Researcher: This site on an ATP-binding cassette domain-containing protein from Alicyclobacillus mixes leucines and aromatic rings with charged side chains. How does a minibinder cover the greasy parts without stranding a charge?

The target is MKMTLEVKGLRKSYGNKLAIDDISFTIPEGQVFGLLGLNGAGKSTTIRIILDILTADKGEVLWNGTPARKHPKSTFGYLPEERGLYPNMRVLDELILFGRLQGLSKQDASASANEWIERFEIPHYAKNTVVELSKGNQQKIQFIAAVIHNPKVIILDEPFSGLDPVNTSLFKSVFLDLVKTGATILFSSHQLAHVEELSDAVGIIHQSKMMVQGNLNDLISAQSPQTIRIRADEAAVRSKLTPNTKELLQSDKRTGTLTLPASAVNPNDLLRQLVDAQIDVAQFELVRPTLNDIFLEKVGKSE

The starting binder is MTYKEIVKKAAERRPDSFDKEAAKKSPGKEKNEKVVDLIKEGKIDEAVELMDTFKSPMAFLPGLKSFEIAFEIAEE

Folding the sequences together gives this model.
Amino acid sequence: MKMTLEVKGLRKSYGNKLAIDDISFTIPEGQVFGLLGLNGAGKSTTIRIILDILTADKGEVLWNGTPARKHPKSTFGYLPEERGLYPNMRVLDELILFGRLQGLSKQDASASANEWIERFEIPHYAKNTVVELSKGNQQKIQFIAAVIHNPKVIILDEPFSGLDPVNTSLFKSVFLDLVKTGATILFSSHQLAHVEELSDAVGIIHQSKMMVQGNLNDLISAQSPQTIRIRADEAAVRSKLTPNTKELLQSDKRTGTLTLPASAVNPNDLLRQLVDAQIDVAQFELVRPTLNDIFLEKVGKSE
Amino acid sequence: MTYKEIVKKAAERRPDSFDKEAAKKSPGKEKNEKVVDLIKEGKIDEAVELMDTFKSPMAFLPGLKSFEIAFEIAEE
């Protein structure tokens, strides 16, 4: 039976301010769940309740059917959004302490820390104090502290925020390595591209509520295509369209790409006409909405 | 030595190292402010039990001095 992180009916208020309202989702073992939302939507509150940093007003969190609070602390890894590092301690010393606080021997913590420092390409900073490092390198150290003990459930609050493209790429490769080892990952982001790229399942949280959730591929494939994208001779394509449809054809001269609304013509009929006319079609694609389009639909219309 | 034992010893030896302003900046500020208040009131066991509800030391050891003391204790 596959292990599962279950988040059930979480609610949290601060006086009259509702931080989260009835947040529920599940993450099967070895899967990545991306929690997408704007700052202030409830992402960090949800994460902090899962880690029992905050106490929910209602709901529960289960790992393998048992309340998360009853599992050993070493089951969980946590990367907070805030900088949680101690600036005047040496990198290696700080990592070893975090490993030991999670139950590793000094020897095992040292071995794990050195392996991770090598993976992040910063072994030359091992004896530097944390404050001497760039923000990007400090984020690497904080990430290592979260995973040094090899947790089964990893919870990352805005792990890519403020990173340059090179560091972002390195973090993504490390993220994928953790997935390959079977880690169960929840990460929050306000950046749709990261959620779309890394997640098996997604949840969109807006104004304290889960607006939509599900397997990412299922959510995208359930959307009707909105655009037909064609690479073929423009004049030849235009010759197969009605006058009203011709006015809807857009041409991008840079790429040679033609686009039509998917509602303007039956795509199969058009493709058959082009093929029957022996027109050389280099590309014919039905383009579905992106995760960004789904986000804007669910969030924008609820205004 | 467990996370709980380390924090208890740190609070007993240097209660002043647990800084309320640092607690306000921590991920667990709601609980951490209470933990600091309990330590300053001499209610160490209550503070340690509240701290023990955190699933990660990343949420609790927010002060520079308290972390340094925790490191020294862990080396014992």

Modeller: It has to match shape and polarity together. Every structure and outcome here is a computed estimate, presumably reasonable but never measured.

Researcher: What if the binder has aspartate in place of Tyr3, leucine in place of Phe54 and tyrosine in place of Phe71?

Modeller: The modelled interaction gets much weaker, with no reliable pose. In the start, Tyr3 in the first helix rests on target Lys73 and Leu101, loop residue Phe54 on Ile53, and Phe71 in the last helix on Met89, Asp93 and Leu97. Any of the mutations could disturb that packing.

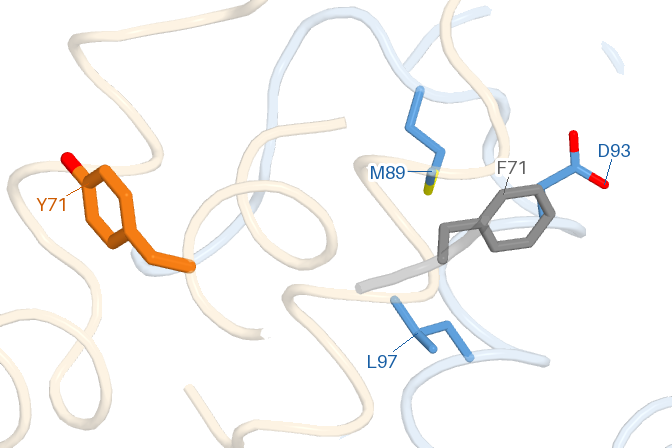
Tyrosine in place of Phe71, overlaid on the parent's pose near target Met89, Asp93 and Leu97, with the old side chain gray, the new orange and target residues blue. Throughout, dashed lines are the polar contacts of just the one model drawn; a bond that most other predictions lack is treated as absent in the text.

Researcher: And leucine in place of Lys25, lysine in place of Asp52 and glycine in place of Ala74?

Modeller: Predicted binding is about unchanged, so the parent stays. The pose shifts, and helical Leu25 reaches target Ile53, perhaps offsetting losses in other helices: binder residue 52 gives up its bonds to target Lys73, and residue 74 its backbone hydrogen bond to Arg100.

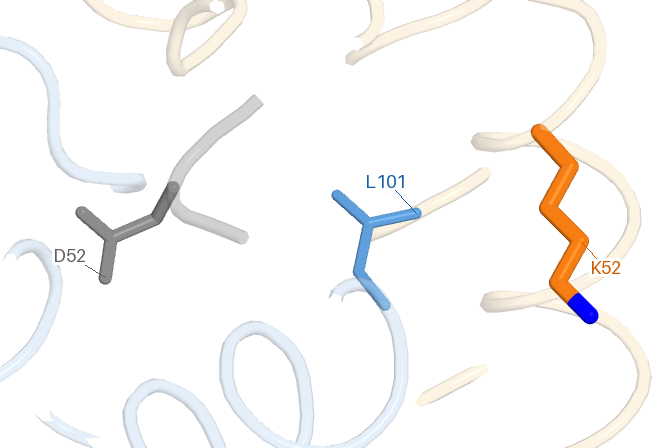
Lysine in place of Asp52 near target Leu101, with the old binder overlaid on the new pose.

Researcher: Phenylalanine in place of Ser26, with tyrosine in place of Glu75?

Modeller: That is predicted to diminish binding, and the pose is uncertain. Loop residue Ser26 only grazes target Glu82, but Glu75 in the last helix pairs with target Arg100 and Lys106. Neutral tyrosine cannot form those salt bridges, though either new ring could be responsible.

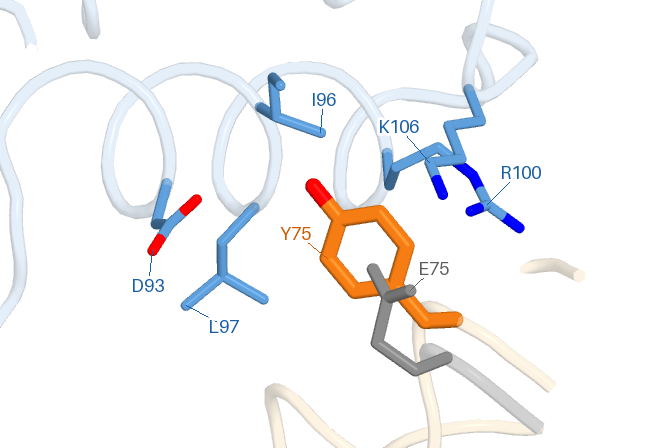
Tyrosine in place of Glu75, with target Asp93, Ile96, Leu97, Arg100 and Lys106.

Researcher: Within that last helix, what about valine in place of Ala70, lysine in place of Phe71 and valine in place of Ile73?

Modeller: The modelled interaction gets stronger, making this the parent. Val70 reaches target Leu101, where alanine only brushed Leu97. Lys71 keeps phenylalanine's contact with target Met89 and adds a salt bridge to Asp93, while Val73 makes no lasting contact. These gains apparently outweigh the loss of Glu75's salt bridges, though no mutation is isolated.

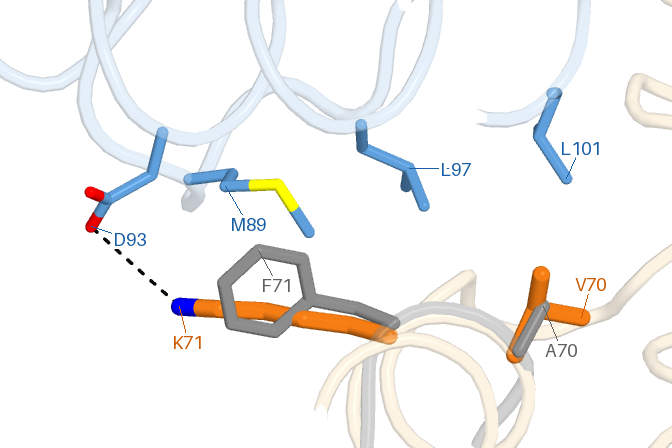
Lysine in place of Phe71 and valine in place of Ala70, with target Met89, Asp93, Leu97 and Leu101.

Researcher: Arginine in place of Ile6, and asparagine in place of Phe67?

Modeller: Predicted binding drops sharply, leaving no trustworthy pose. Ile6 in the first helix touches target Leu101, and loop residue Phe67 lies against Leu85, Tyr86, Met89, Glu94, Leu97 and Phe98. Both mutations put polar groups on largely greasy surfaces, probably a poor exchange.

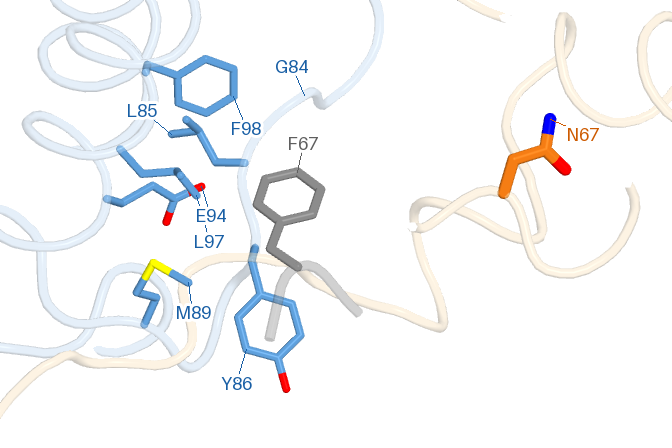
Asparagine in place of Phe67, overlaid on the parent's pose, with target Tyr86, Met89, Leu97 and Phe98.

Researcher: Glutamine in place of Ser56, alone?

Modeller: The modelled interaction becomes far weaker. This loop residue still touches target Tyr78, adding contact with Leu51 and a hydrogen bond to Lys73's backbone. However, binder Lys31 loses its salt bridge to target Asp52, and binder Ile6 and Pro27 lose packing. The longer side chain may push the binder out of register.

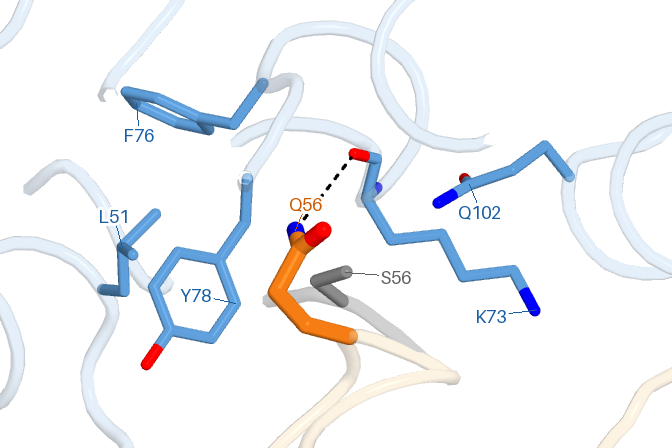
Glutamine in place of Ser56, with target Leu51, Lys73, Phe76, Tyr78 and Gln102.

Researcher: Leucine in place of Phe67?

Modeller: This is predicted to boost binding and is carried forward. Leucine lets go of target Leu85 and Phe98 but keeps Tyr86, Met89, Glu94 and Leu97, and binder Leu64 gains a backbone hydrogen bond to Tyr86. A smaller hydrophobic group may let the loop settle better.

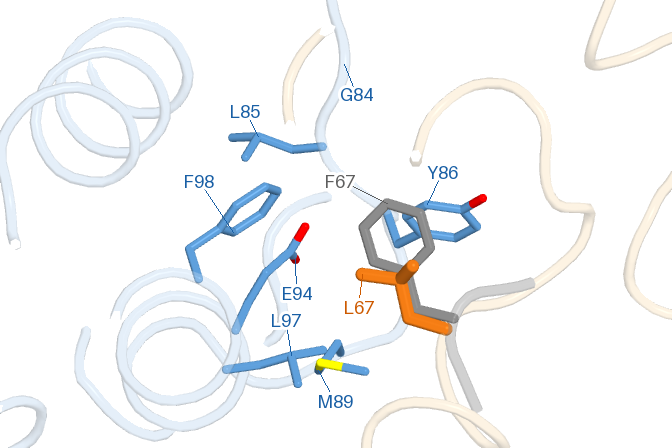
Leucine in place of Phe67, with target Leu85, Tyr86, Met89, Glu94, Leu97 and Phe98.

Researcher: In the loops, tyrosine in place of Phe54, alanine in place of Pro62 and methionine in place of Leu67?

Modeller: Modelled binding weakens greatly, and no pose is dependable. In the parent, Phe54 meets target Ile53, Pro62 skims Gly84 and Tyr86, and Leu67 covers the Met89 patch. The old contacts don't reveal why such modest mutations cost so much.

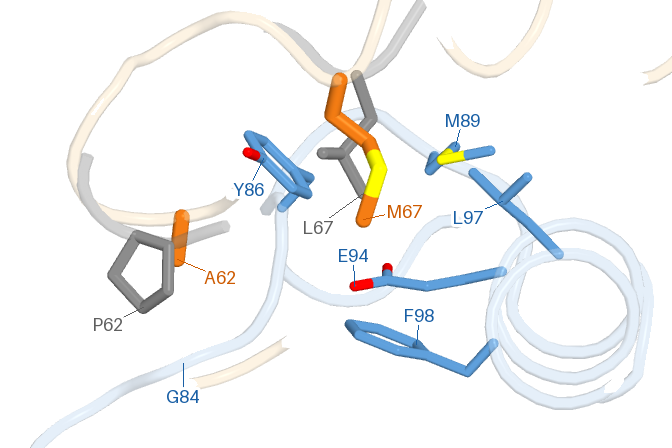
Methionine in place of Leu67 and alanine in place of Pro62, with target Gly84, Tyr86, Met89 and Leu97.

Researcher: Lysine in place of Leu67, leucine in place of Lys71 and phenylalanine in place of Glu75?

Modeller: The combination is predicted to diminish binding severely. Lys67 retains only target Tyr86, and Leu71 keeps Met89 but leaves Asp93. Phe75 finds target Ile96 and Lys106, yet binder Val70 loses Leu97. Charge and grease seem to have traded places unfavorably.

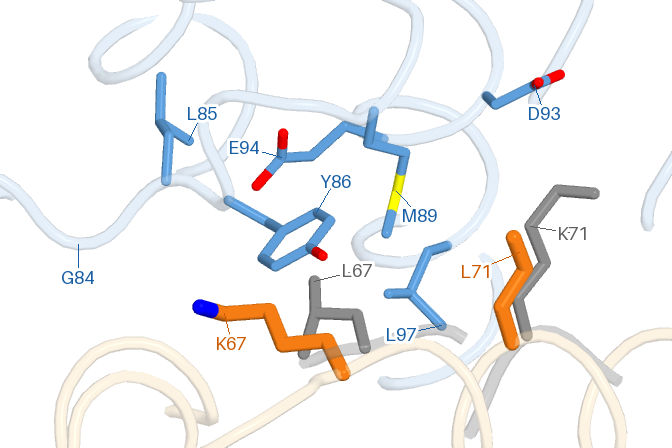
Lysine in place of Leu67 and leucine in place of Lys71, with target Tyr86, Met89, Asp93 and Leu97.

Researcher: Histidine in place of Pro57?

Modeller: The modelled interaction gets weaker. Proline, in a short helix, nestles against target Phe98, Leu101 and Gln102, whereas histidine keeps only Gln102. Lost hydrophobic contact is a plausible cost, even though binder Leu67 now reaches Phe98.

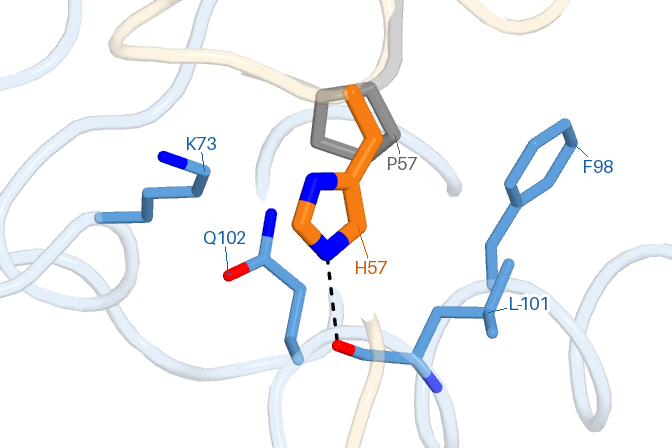
Histidine in place of Pro57, with target Lys73, Phe98, Leu101 and Gln102.

Researcher: Glutamate in place of Pro27, with tyrosine in place of Asp52?

Modeller: A large loss of binding is predicted. Loop residue 27 exchanges packing on target Pro80 and Glu82 for a salt bridge to Arg48 and a hydrogen bond to Tyr78. Tyr52 keeps the backbone bond to target Lys73 but cannot pair with its charge, and binder Lys55 loses a hydrogen bond to target His71. The new polar contacts apparently don't compensate.

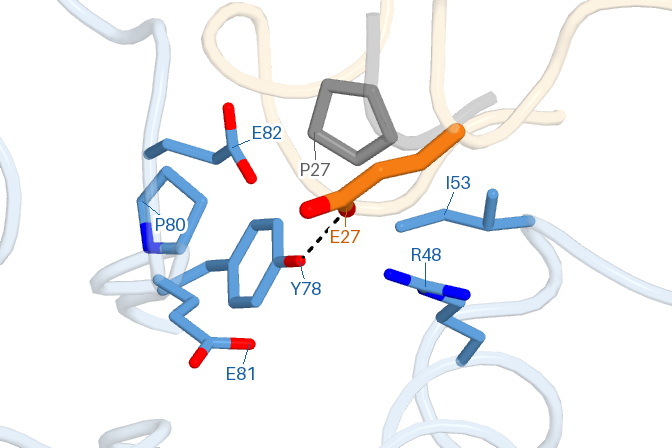
Glutamate in place of Pro27, with target Arg48, Tyr78, Pro80 and Glu82.

Researcher: Methionine in place of Phe60, and aspartate in place of Ser66?

Modeller: Here the modelled interaction strengthens, giving a new parent. In the loop, Asp66 sits against target Tyr86, which serine hardly reached, and binder Lys55 gains contact with target Asp52. Helical residue 60 has no steady target contact before or after, so any contribution is probably indirect.

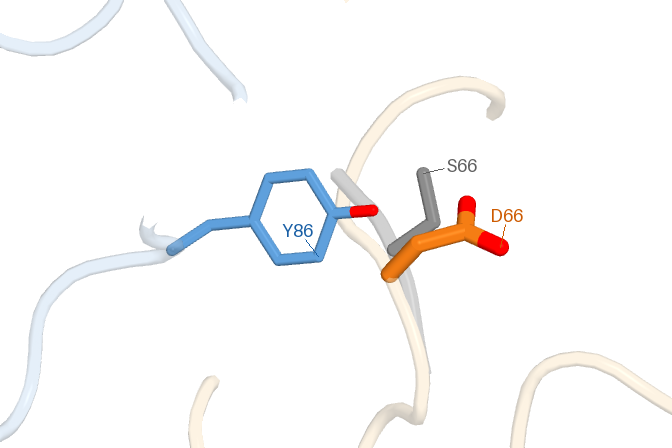
Aspartate in place of Ser66, beside target Tyr86.

Researcher: On this parent, histidine in place of Pro57?

Modeller: It is again predicted to diminish binding. Histidine now hydrogen-bonds to target Gln102 but still abandons Phe98 and Leu101. Binder Met58 also loses target Tyr78, and Lys55 its new contact. The hydrogen bond seems insufficient repayment.

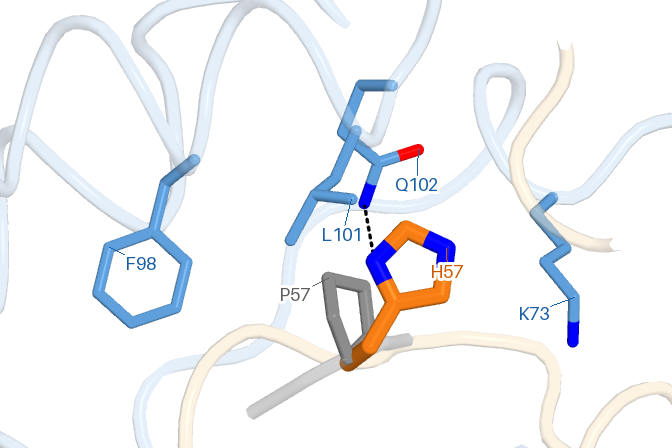
Histidine in place of Pro57, near target Phe98, Leu101 and Gln102.

Researcher: What about histidine in place of Pro57, isoleucine in place of Met58 and glycine in place of Pro62?

Modeller: Together they are predicted to boost binding, and this mutant becomes the parent. His57 bonds to target Gln102. Its helix neighbor Ile58 keeps Pro80 and Ala145 and adds Gly84, leaving Tyr78, Phe98 and Gln142; binder Pro27 and Leu67 pick up Tyr78 and Phe98 respectively. Gly62 leaves target Gly84 and only brushes Tyr86. Since histidine alone is unfavorable, the gain presumably depends on one or both companions reseating this segment.

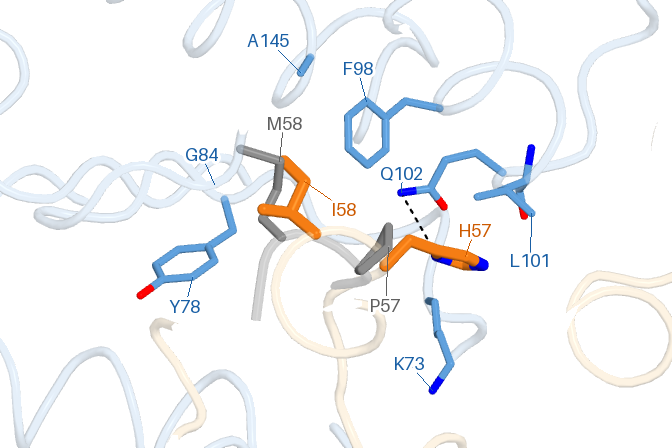
Isoleucine in place of Met58 and histidine in place of Pro57, with target Tyr78, Gly84, Phe98, Gln102 and Ala145.

Researcher: Alanine in place of Ser56, and serine in place of Ala59?

Modeller: Modelled binding gets weaker. Ala56 still touches target Tyr78, but helical residue 59 moves from Ile53 to Gly84. Binder Lys31 also loses Ile53, and His57 its hydrogen bond. Uncovering that greasy isoleucine may be part of the cost.

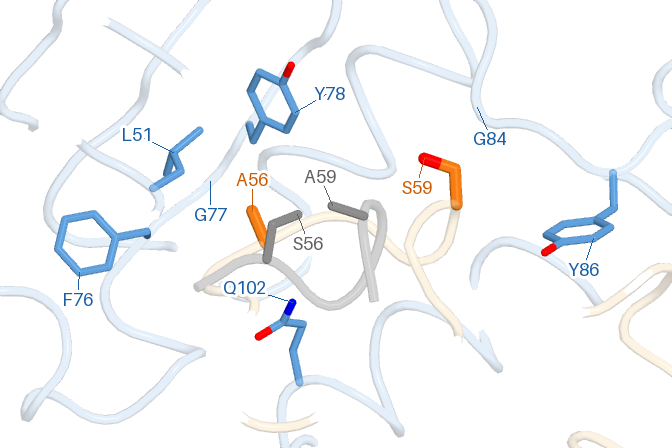
Alanine in place of Ser56 and serine in place of Ala59, with target Tyr78, Gly84 and Gln102.

Researcher: Which design comes out best?

Modeller: The parent carrying Val70, Lys71, Val73, Leu67, Met60, Asp66, His57, Ile58 and Gly62. It is predicted to bind far more strongly than the start, with a confidently modelled interface.

Its sequence is MTYKEIVKKAAERRPDSFDKEAAKKSPGKEKNEKVVDLIKEGKIDEAVELMDTFKSHIAMLGGLKDLEIVKEVAEE

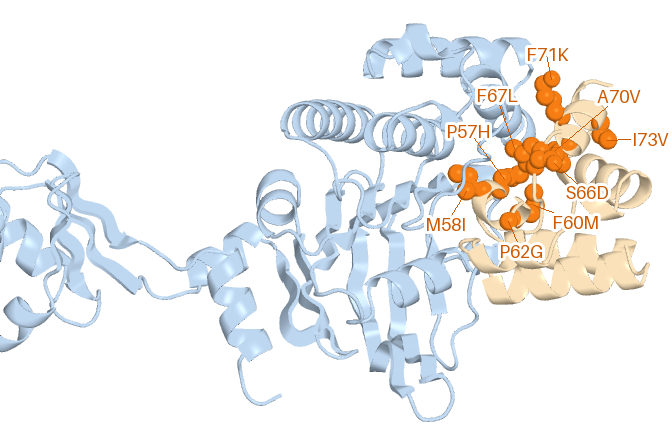
The final complex, with the target pale blue, the binder pale orange and side chains differing from the start as orange spheres.

Researcher: So what does this target want?

Modeller: The predictions favor hydrophobic cover: leucine at binder position 67 against target Tyr86, Met89, Leu97 and Phe98, with Tyr3, Ile6 and Val70 around target Leu101, and Phe54 and Ala59 on target Ile53. They favor binder Lys71 beside target Asp93, although its salt bridge doesn't persist.

The best model also pairs binder Lys31 with target Asp52 and binder Asp52 with target Lys73, while binder Lys55 hydrogen-bonds to the target's backbone. Position 56 appears best kept as a small serine, and histidine at 57 is favored only alongside Ile58 and Gly62. The predictions argue against glutamine at 56 and, less surely because those mutations come in groups, against polar residues at 6 or 67 and glutamate at 27.